Working through a nanobody interface on a Roseateles methyltransferase

The site on this SAM-dependent methyltransferase from Roseateles mixes acidic, basic and nonpolar side chains across helices and loops. A binder has to cover greasy surface while compensating the polar groups it strips of water. Every structure and change in binding described here is computed, not measured.

Target: MTAPPPDHTDRTDQDPPRTEAGSPQIDEPPSAVWDRRYAAHPLSRQEAWLSGWQHRLPGVRRALDIGCGDGWETAALLELGVDVTGIDISAEALARCRRQSPRARHLLADVRTMPMLRDGEFDLAVAQLSLHYFDREDTRRALCEIARVLAPDGKLIGCVNAEDDWHYGAPDDASSWALTPVDGVAKQFFTRAKLEEVLSACFEIEHLDKRTLSRYGKPKSVWEFFCRRKRDHGEADPLPSPAIGP

Starting nanobody: QVQLVESGGGLVQAGGSLTLSCVASGRTSSIASMGWFRQAPGKEREFVAAIYWINGRTNYADSVKGRFTISRDDAKNTVYLQMNSLKPEETAVYYCAARALLTGGGGLLTYDYWGQGTQVTVSS

The predicted pose of the binder on its target:
């Protein structure tokens, strides 16, 4: 699933066109919804979100930009001297990213299953606002797939909707894994507990903090995280360790 | 704000060597890359070499490849340009430049900070 396209940092705050009450059921593929949103919005300049993470990126040479959108994170990574592969489920987003950053590789792909990418191919994955579109099992599947394509000790940075993101569709109770329809797109909103659960299966969490972003018109609440791939990650499994006899 | 201070320029015979230094100070934590440019009298400023801060990758202009080496010292926020086998046409003011990971206005990203320049003169 692709990242939503933030339009402008604090200057012009435009979301893709939305439909209000009575929105269609989530029966349209997410890629079609995002294709319409990107087609309806002009390319806009974006704040360099990655500058806040730069001190954690020594040695990074190959990065995966998950839900690359308009390509602002891809462009920032290229400025750091990193070889970048951008993925998105929206062909329109990829066309815009390709125009902005033609030196990057651009792939139409779903983060839950990326067979065109090899194990250990990247030392960094970036998922800015691109992993909050799934139920529990698919979130685990996406994170497991991200862990697969990362080298040992590879890094994951990103952010997702927080449970109190009320101006942008958060439900009254985000403790369950139920998806919430927001303008024709199914969205997940994360409590700390839910996010720690799914990240910890394959990642060591080094930073997890809630932030309020002001560049979206109304306050937007997100979790920002920095993680390292576990050396011996397995399939996502929330169950306790096997029982040990006394 | 990032401040850049060059040193090491001077007069050298053709075929000789010089090492330029550039020390960065101020808000250096956001530096994505640093590099060297030069401007000969009556000519446009031209790219010489650059180094990326997080991973040490380098780029060189074709005219200097194999003769010039850019390197860095992270602890000192310093970039060096070792110039060997200098030619008279390389007489120029050499400028240190840094690019921060902050987007500029519309269009291509450019270098955000510049030093005052240091003169290199290569005599025949």
């Amino acid at each position: 699933m692709t990242a939503p396209p933030p339009d402008h940092t604090d200057r012009t705050d435009q979301d893709p066109p939305r439909t209000e009450a009575g929105s269609p059921q989530i029966d349209e593929p997410p890629s079609a919804v995002w294709d319409r949103r990107y087609a309806a919005h002009p390319l806009s300049r974006q704040e360099a979100w990655l500058s806040g993470w730069q001190h954690r990126l020594p040695g990074v040479r190959r990065a995966l930009d998950i839900g690359c959108g308009d390509g602002w994170e891809t462009a920032a990574l290229l400025e750091l001297g990193v070889d970048v592969t951008g993925i998105d489920i929206s062909a329109e987003a990829l066309a815009r990213c390709r125009r902005q950053s033609p030196r990057a590789r651009h792939l139409l792909a779903d983060v839950r299953t990326m067979p065109m990418l090899r194990d250990g191919e990247f030392d960094l994955a970036v998922a800015q606002l691109s992993l909050h579109y799934f139920d529990r099992e698919d979130t685990r599947r996406a994170l497991c797939e991200i862990a697969r394509v990362l080298a040992p000790d590879g890094k994951l940075i990103g952010c997702v909707n927080a449970e109190d993101d009320w101006h942008y569709g958060a439900p009254d109770d985000a403790s369950s894994w139920a998806l919430t329809p927001v303008d024709g797109v199914a969205k997940q909103f994360f409590t700390r507990a839910k996010l720690e659960e799914v990240l910890s299966a394959c990642f060591e969490i080094e930073h997890l903090d809630k932030r309020t972003l002001s560049r979206y018109g109304k306050p937007k609440s997100v979790w920002e995280f920095f993680c390292r791939r576990k050396r011996d990650h397995g399939e996502a499994d929330p169950l306790p360790s096997p029982a040990i006899g006394p | 704000q990032v401040q850049l201070v060059e040193s090491g320029g001077g007069l050298v015979q053709a075929g000789g060597s010089l090492t330029l230094s550039c020390v960065a100070s101020g808000r250096t934590s956001s530096i994505a890359s640093m590099g060297w440019f030069r401007q000969a009298p009556g000519k446009e400023r031209e790219f010489v070499a650059a180094i990326y801060w997080i991973n040490g990758r380098t780029n060189y202009a074709d005219s200097v490849k194999g003769r010039f080496t850019i390197s860095r010292d992270d602890a000192k926020n310093t970039v060096y340009l070792q110039m060997n086998s200098l030619k008279p046409e390389e007489t120029a003011v050499y400028y240190c430049a840094a690019r921060a990971l902050l987007t500029g206005g519309g269009g291509l990203l450019t270098y955000d900070y510049w030093g005052q320049g240091t003169q290199v003169t290569v005599s025949s």

Numbering runs sequentially along each chain, without an antibody scheme. Replacements are always in the binder, and each variant is built on and compared with the template, the best design so far.

I54L yields a binder predicted to grip the target less firmly than the template. Either residue at this CDR2 position rests against the target's L57 and L80 and makes a backbone hydrogen bond with its G59. The contacts don't explain the loss, though isoleucine's branching near the backbone may suit the loop better.

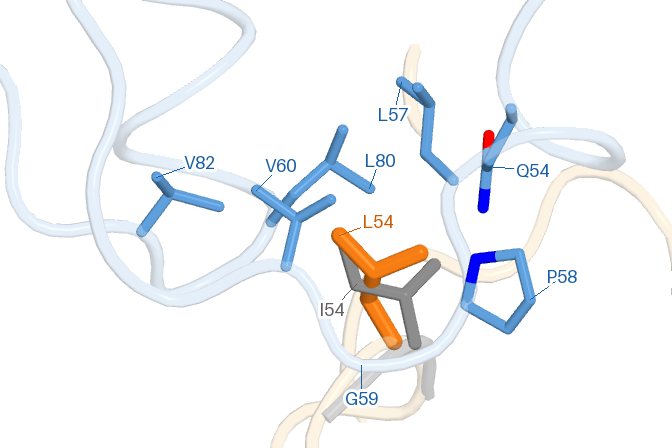
I54L near target L57, G59 and L80, with the old side chain gray, the new one orange and target residues blue. Throughout, dashed lines are the polar contacts of just the one model drawn; a bond that most other predictions lack is treated as absent in the text.

The Y52A variant's affinity is estimated to be lower than the template's. The CDR2 tyrosine lies across the target's E79, L80 and G81, whereas alanine only grazes L80 and G81. The ring probably supplies surface coverage that a methyl group cannot.

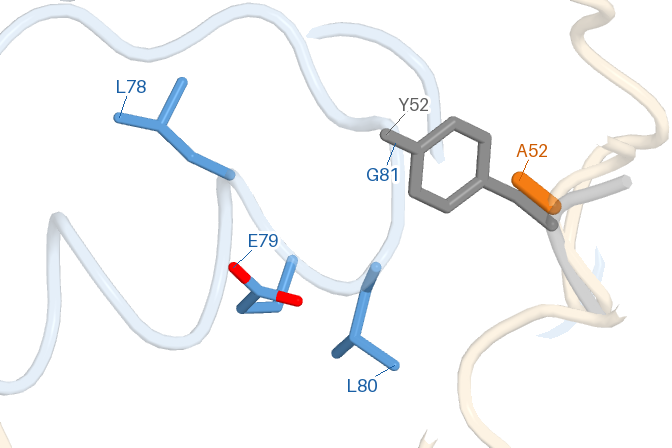
Y52A beside target E79, L80 and G81.

Predicted affinity after L101H+L102V: sharply reduced. In CDR3, L101 sits against the target's S51, A76, E79 and L80, while L102 only brushes its A48. The variant cannot be placed reliably, so its contacts are unknown. A polar histidine against the nonpolar alanine and leucine is a plausible cause, but this pair alone cannot establish that.

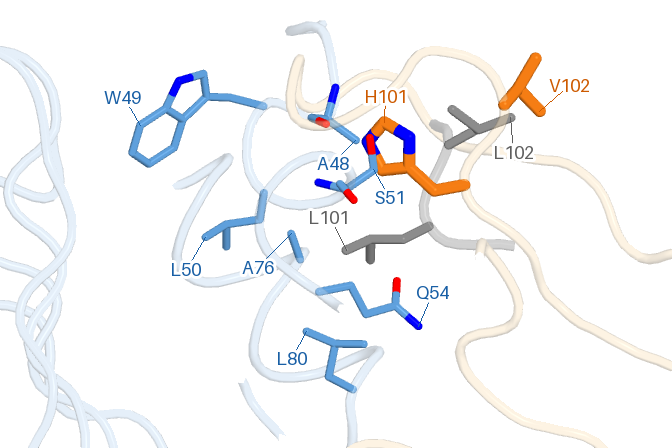
L101H+L102V laid onto the template's pose, near target A48, S51, A76 and L80.

On this prediction, I31F would make binding about the same. This CDR1 residue hydrogen-bonds to the target's Q54 through its backbone, which phenylalanine also does despite a shift in pose. The ring finds no additional partner.

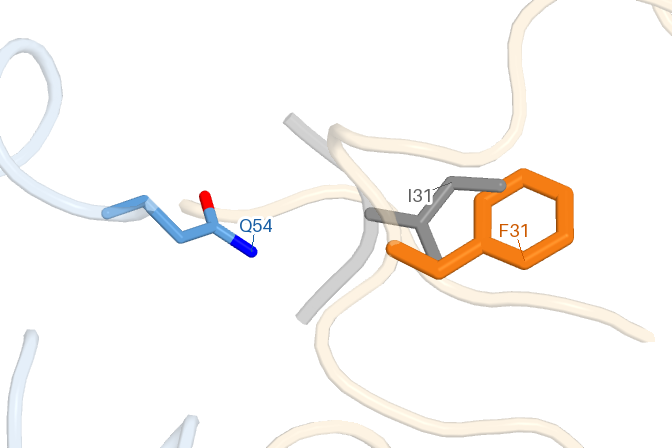
I31F next to target Q54.

R57L+L109N gives a binder expected to hold the target less firmly. In CDR2, R57 forms a salt bridge with the target's D83 and a hydrogen bond to its G81 backbone, although it lies near the like-charged target R61. Leucine merely rests against R61. In CDR3, N109 loses the leucine's faint contact with target E79. The pose shifts, and new contacts from the binder's L101 and L102 do not compensate. Losing arginine's polar bonds is the likelier cause, though neither replacement is tested alone.

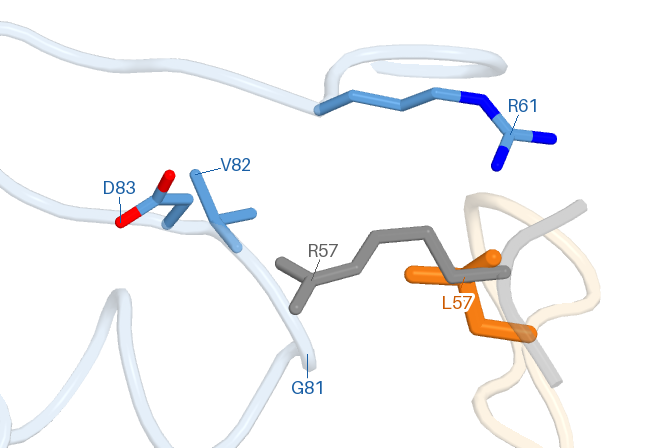
R57L near target R61, G81 and D83.

The N55W variant's affinity is estimated to be far below the template's. N55, in CDR2, fits against the target's G59 and hydrogen-bonds to the backbone of its V60 and G81, while its own backbone bonds to target R61. No trustworthy pose emerges with tryptophan, which is probably too bulky and cannot reproduce the amide's bonding.

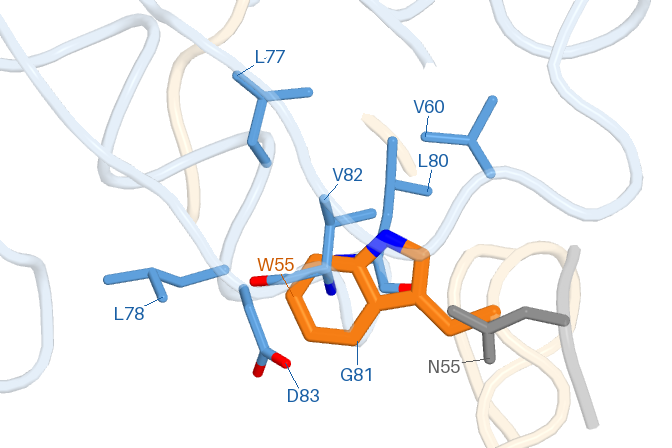
N55W laid onto the template's pose, near target V60, L80, G81 and D83.

Modelled affinity after S29N+S30R: essentially unchanged. Both CDR1 serines skim the target's Q54, as does N29. R30 makes a salt bridge with target E47 and hydrogen bonds with target S51, and in the shifted pose the binder's L102 meets target R45. The cost of desolvating and ordering an arginine may cancel what these contacts offer.

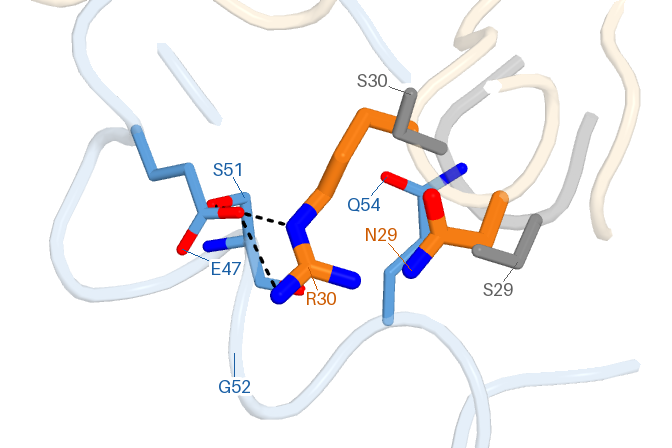
S29N+S30R near target E47, S51 and Q54.

By this calculation, S30N would make little difference to binding. The pose moves, but asparagine has the same glancing contact with the target's Q54 as serine.

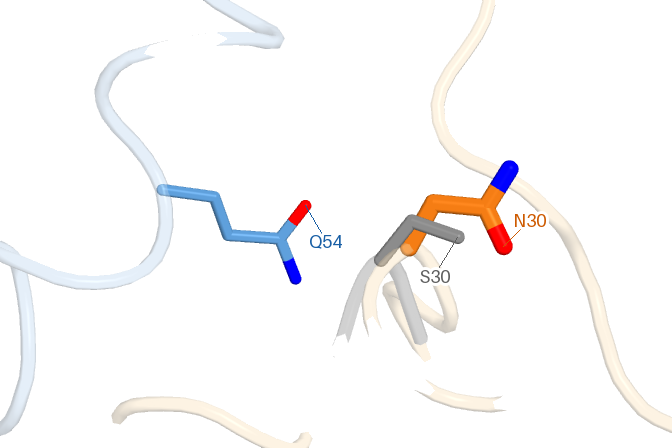
S30N beside target Q54.

L102V yields a binder predicted to grip just about as firmly as the template. Valine gives up the marginal contact with the target's A48 at no evident cost. This points to L101H as the main liability in the earlier pair.

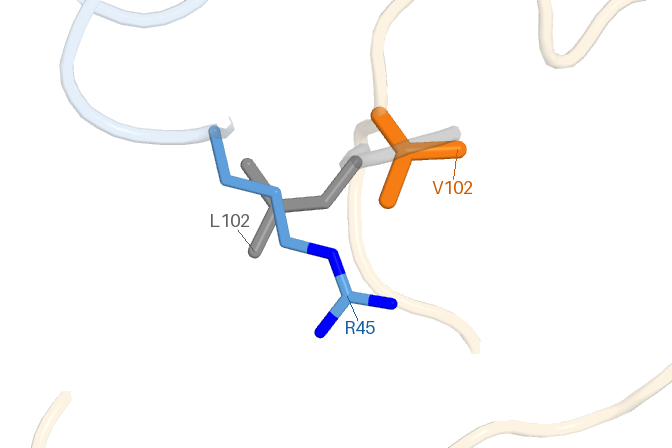
L102V near target R45, with the old binder laid onto the new pose.

The S29N variant's estimated affinity is close to the template's. Position 29 still only skims the target's Q54, and a new contact between the binder's T103 and target A48 brings no clear benefit. This stretch of CDR1 seems tolerant of polar replacements.

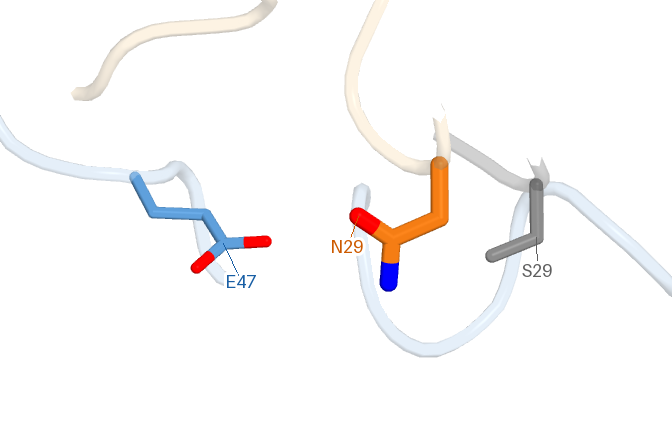
S29N near target E47.

Predicted affinity after G107R: improved. The CDR3 glycine has no stable contact, and arginine only brushes the target's E47 and A48. The pose shifts, however, bringing the binder's L108 onto target A76 while its L101 stops packing against target S51. The benefit may come from reshaping or stiffening the loop more than from the charge. This variant becomes the template.

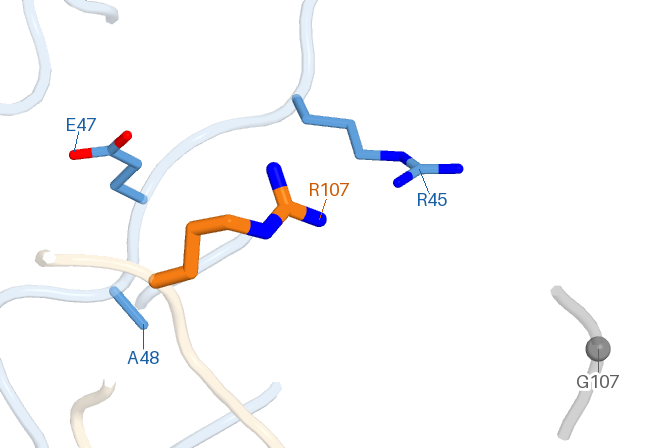
G107R near target R45, E47 and A48, with the old binder laid onto the new pose.

On this prediction, Y111D would make binding stronger. The CDR3 tyrosine has no lasting partner, whereas aspartate forms a salt bridge with the target's R45 as the pose adjusts. Pairing a carboxylate with that arginine is the likely source of the gain, and Y111D joins G107R in the template.

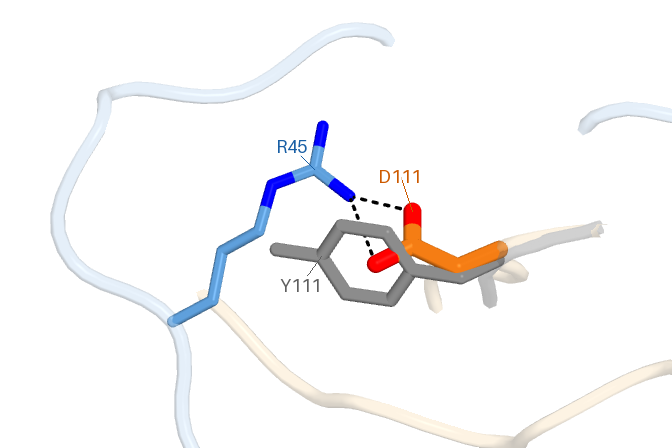
Y111D and target R45, with the old binder laid onto the new pose.

L101F+R107M produces a binder expected to hold on about as firmly as the template. Phenylalanine keeps leucine's packing against the target's A76, E79 and L80 and adds packing on its S51, but loses the backbone hydrogen bonds to target A48 and S51. R107 now lies against target W72, which methionine only grazes. The pose shifts, and the binder's A32 trades target L80 for E79. Position 101 seems to accept another nonpolar residue, although the two replacements could offset each other.

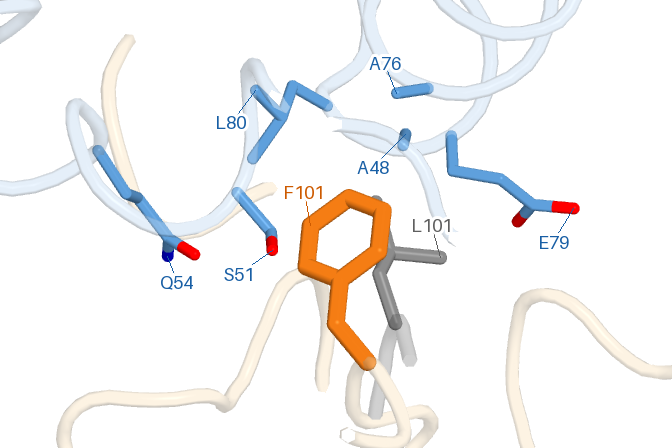
L101F among target A48, S51, A76, E79 and L80.

Tried on the current template, the I54L variant has a far lower estimated affinity. Leucine again retains isoleucine's contacts, here with the target's Q54, L57, G59 and L80, but the pose moves and the binder's A32 loses target L80. A predicted loss in both backgrounds suggests that side-chain shape matters here, beyond hydrophobicity.

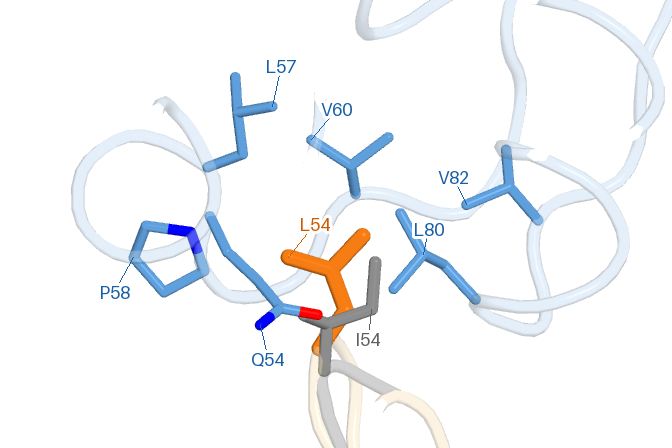
I54L near target Q54, L57 and L80.

Computed affinity after N59L+R107L: about the same. N59, in CDR2, only brushes the target's P24, Q25 and I26, and R107 rests on its W72. Neither leucine keeps a stable contact in the shifted pose. Together with the methionine variant, this suggests that the earlier gain at 107 does not depend on arginine specifically.

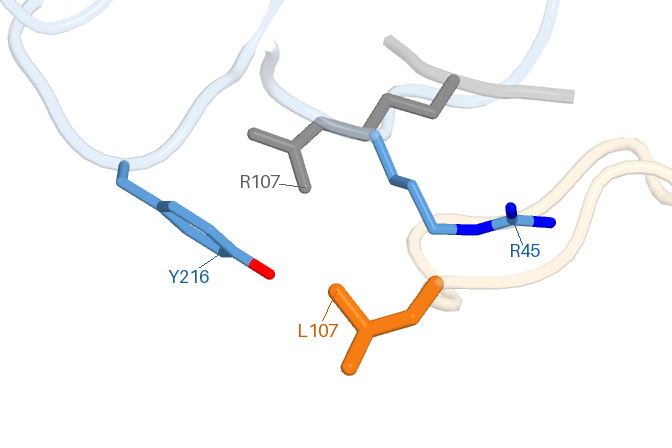
R107L near target R45 and Y216, with the old binder laid onto the new pose.

According to the prediction, S33K+A50L would strengthen binding. In CDR1, S33 only grazes the target's W34, while lysine forms a salt bridge with target E79 and a hydrogen bond to the target's V33 backbone. In CDR2, leucine reaches that same V33, where alanine has no steady contact. The binder's R99 also gains a hydrogen bond to the target's R36 backbone, and its L109 settles on target A40. Charge pairing and nonpolar packing may both contribute, but their shares cannot be separated. Both replacements enter the template.

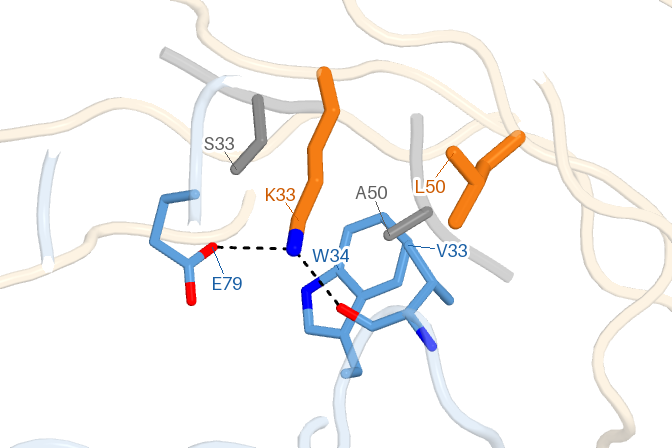
S33K+A50L near target V33, W34 and E79.

G104T yields a binder predicted to grip much as the template does. The CDR3 glycine skims the target's H41 and S44, and threonine adds a hydrogen bond to the S44 backbone. That bond may simply replace one with water, and the replacement is not kept.

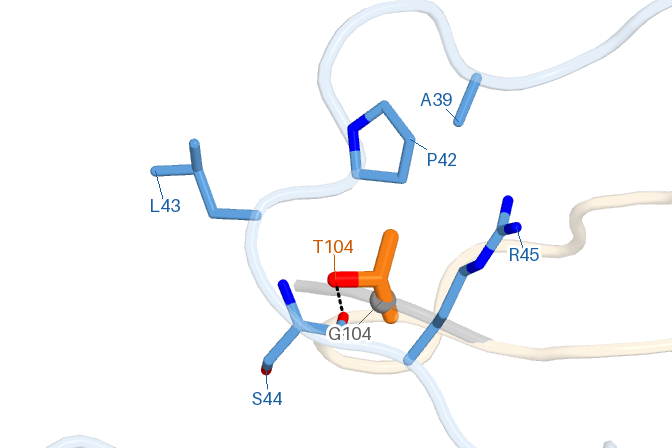
G104T near target A39, S44 and R45.

The best design overall carries S33K+A50L+G107R+Y111D. Its interface is confidently modelled, and it is predicted to bind far better than the starting nanobody.

Final nanobody: QVQLVESGGGLVQAGGSLTLSCVASGRTSSIAKMGWFRQAPGKEREFVALIYWINGRTNYADSVKGRFTISRDDAKNTVYLQMNSLKPEETAVYYCAARALLTGGGRLLTDDYWGQGTQVTVSS

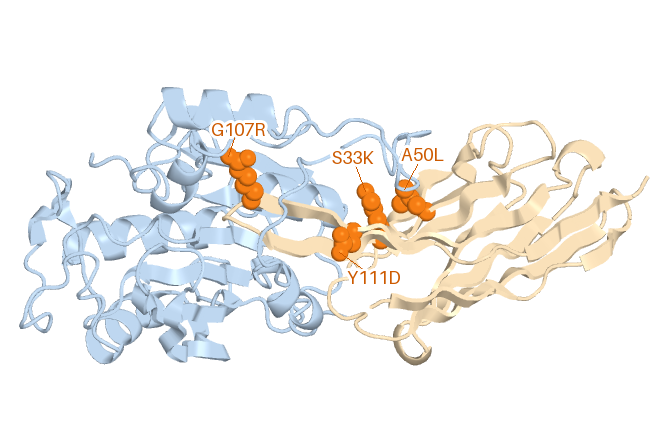
The final complex, with the target pale blue, the binder pale orange and side chains that differ from the start as orange spheres.

The predictions favor a binder that covers the target's L80 and its neighbors with well-fitted side chains: a ring at 52, isoleucine at 54 and a nonpolar residue at 101. Alongside these, they favor a small amide at 55 for the target's backbone and, less certainly, arginine at 57 for target D83. Complementary charge also features in the gains, with the binder's D111 facing target R45 and its K33 joining R99 at target E79, the lysine being tested only together with L50 against target V33. At 107, a residue larger than glycine appears useful, perhaps by helping the binder's L108 settle against the target.

The replacements to avoid, on these predictions, are leucine at 54, alanine at 52, tryptophan at 55 and probably histidine at 101. Binder positions 29, 30, 31, 102 and 104 tolerate the replacements tried, but even new polar contacts there bring no clear predicted gain.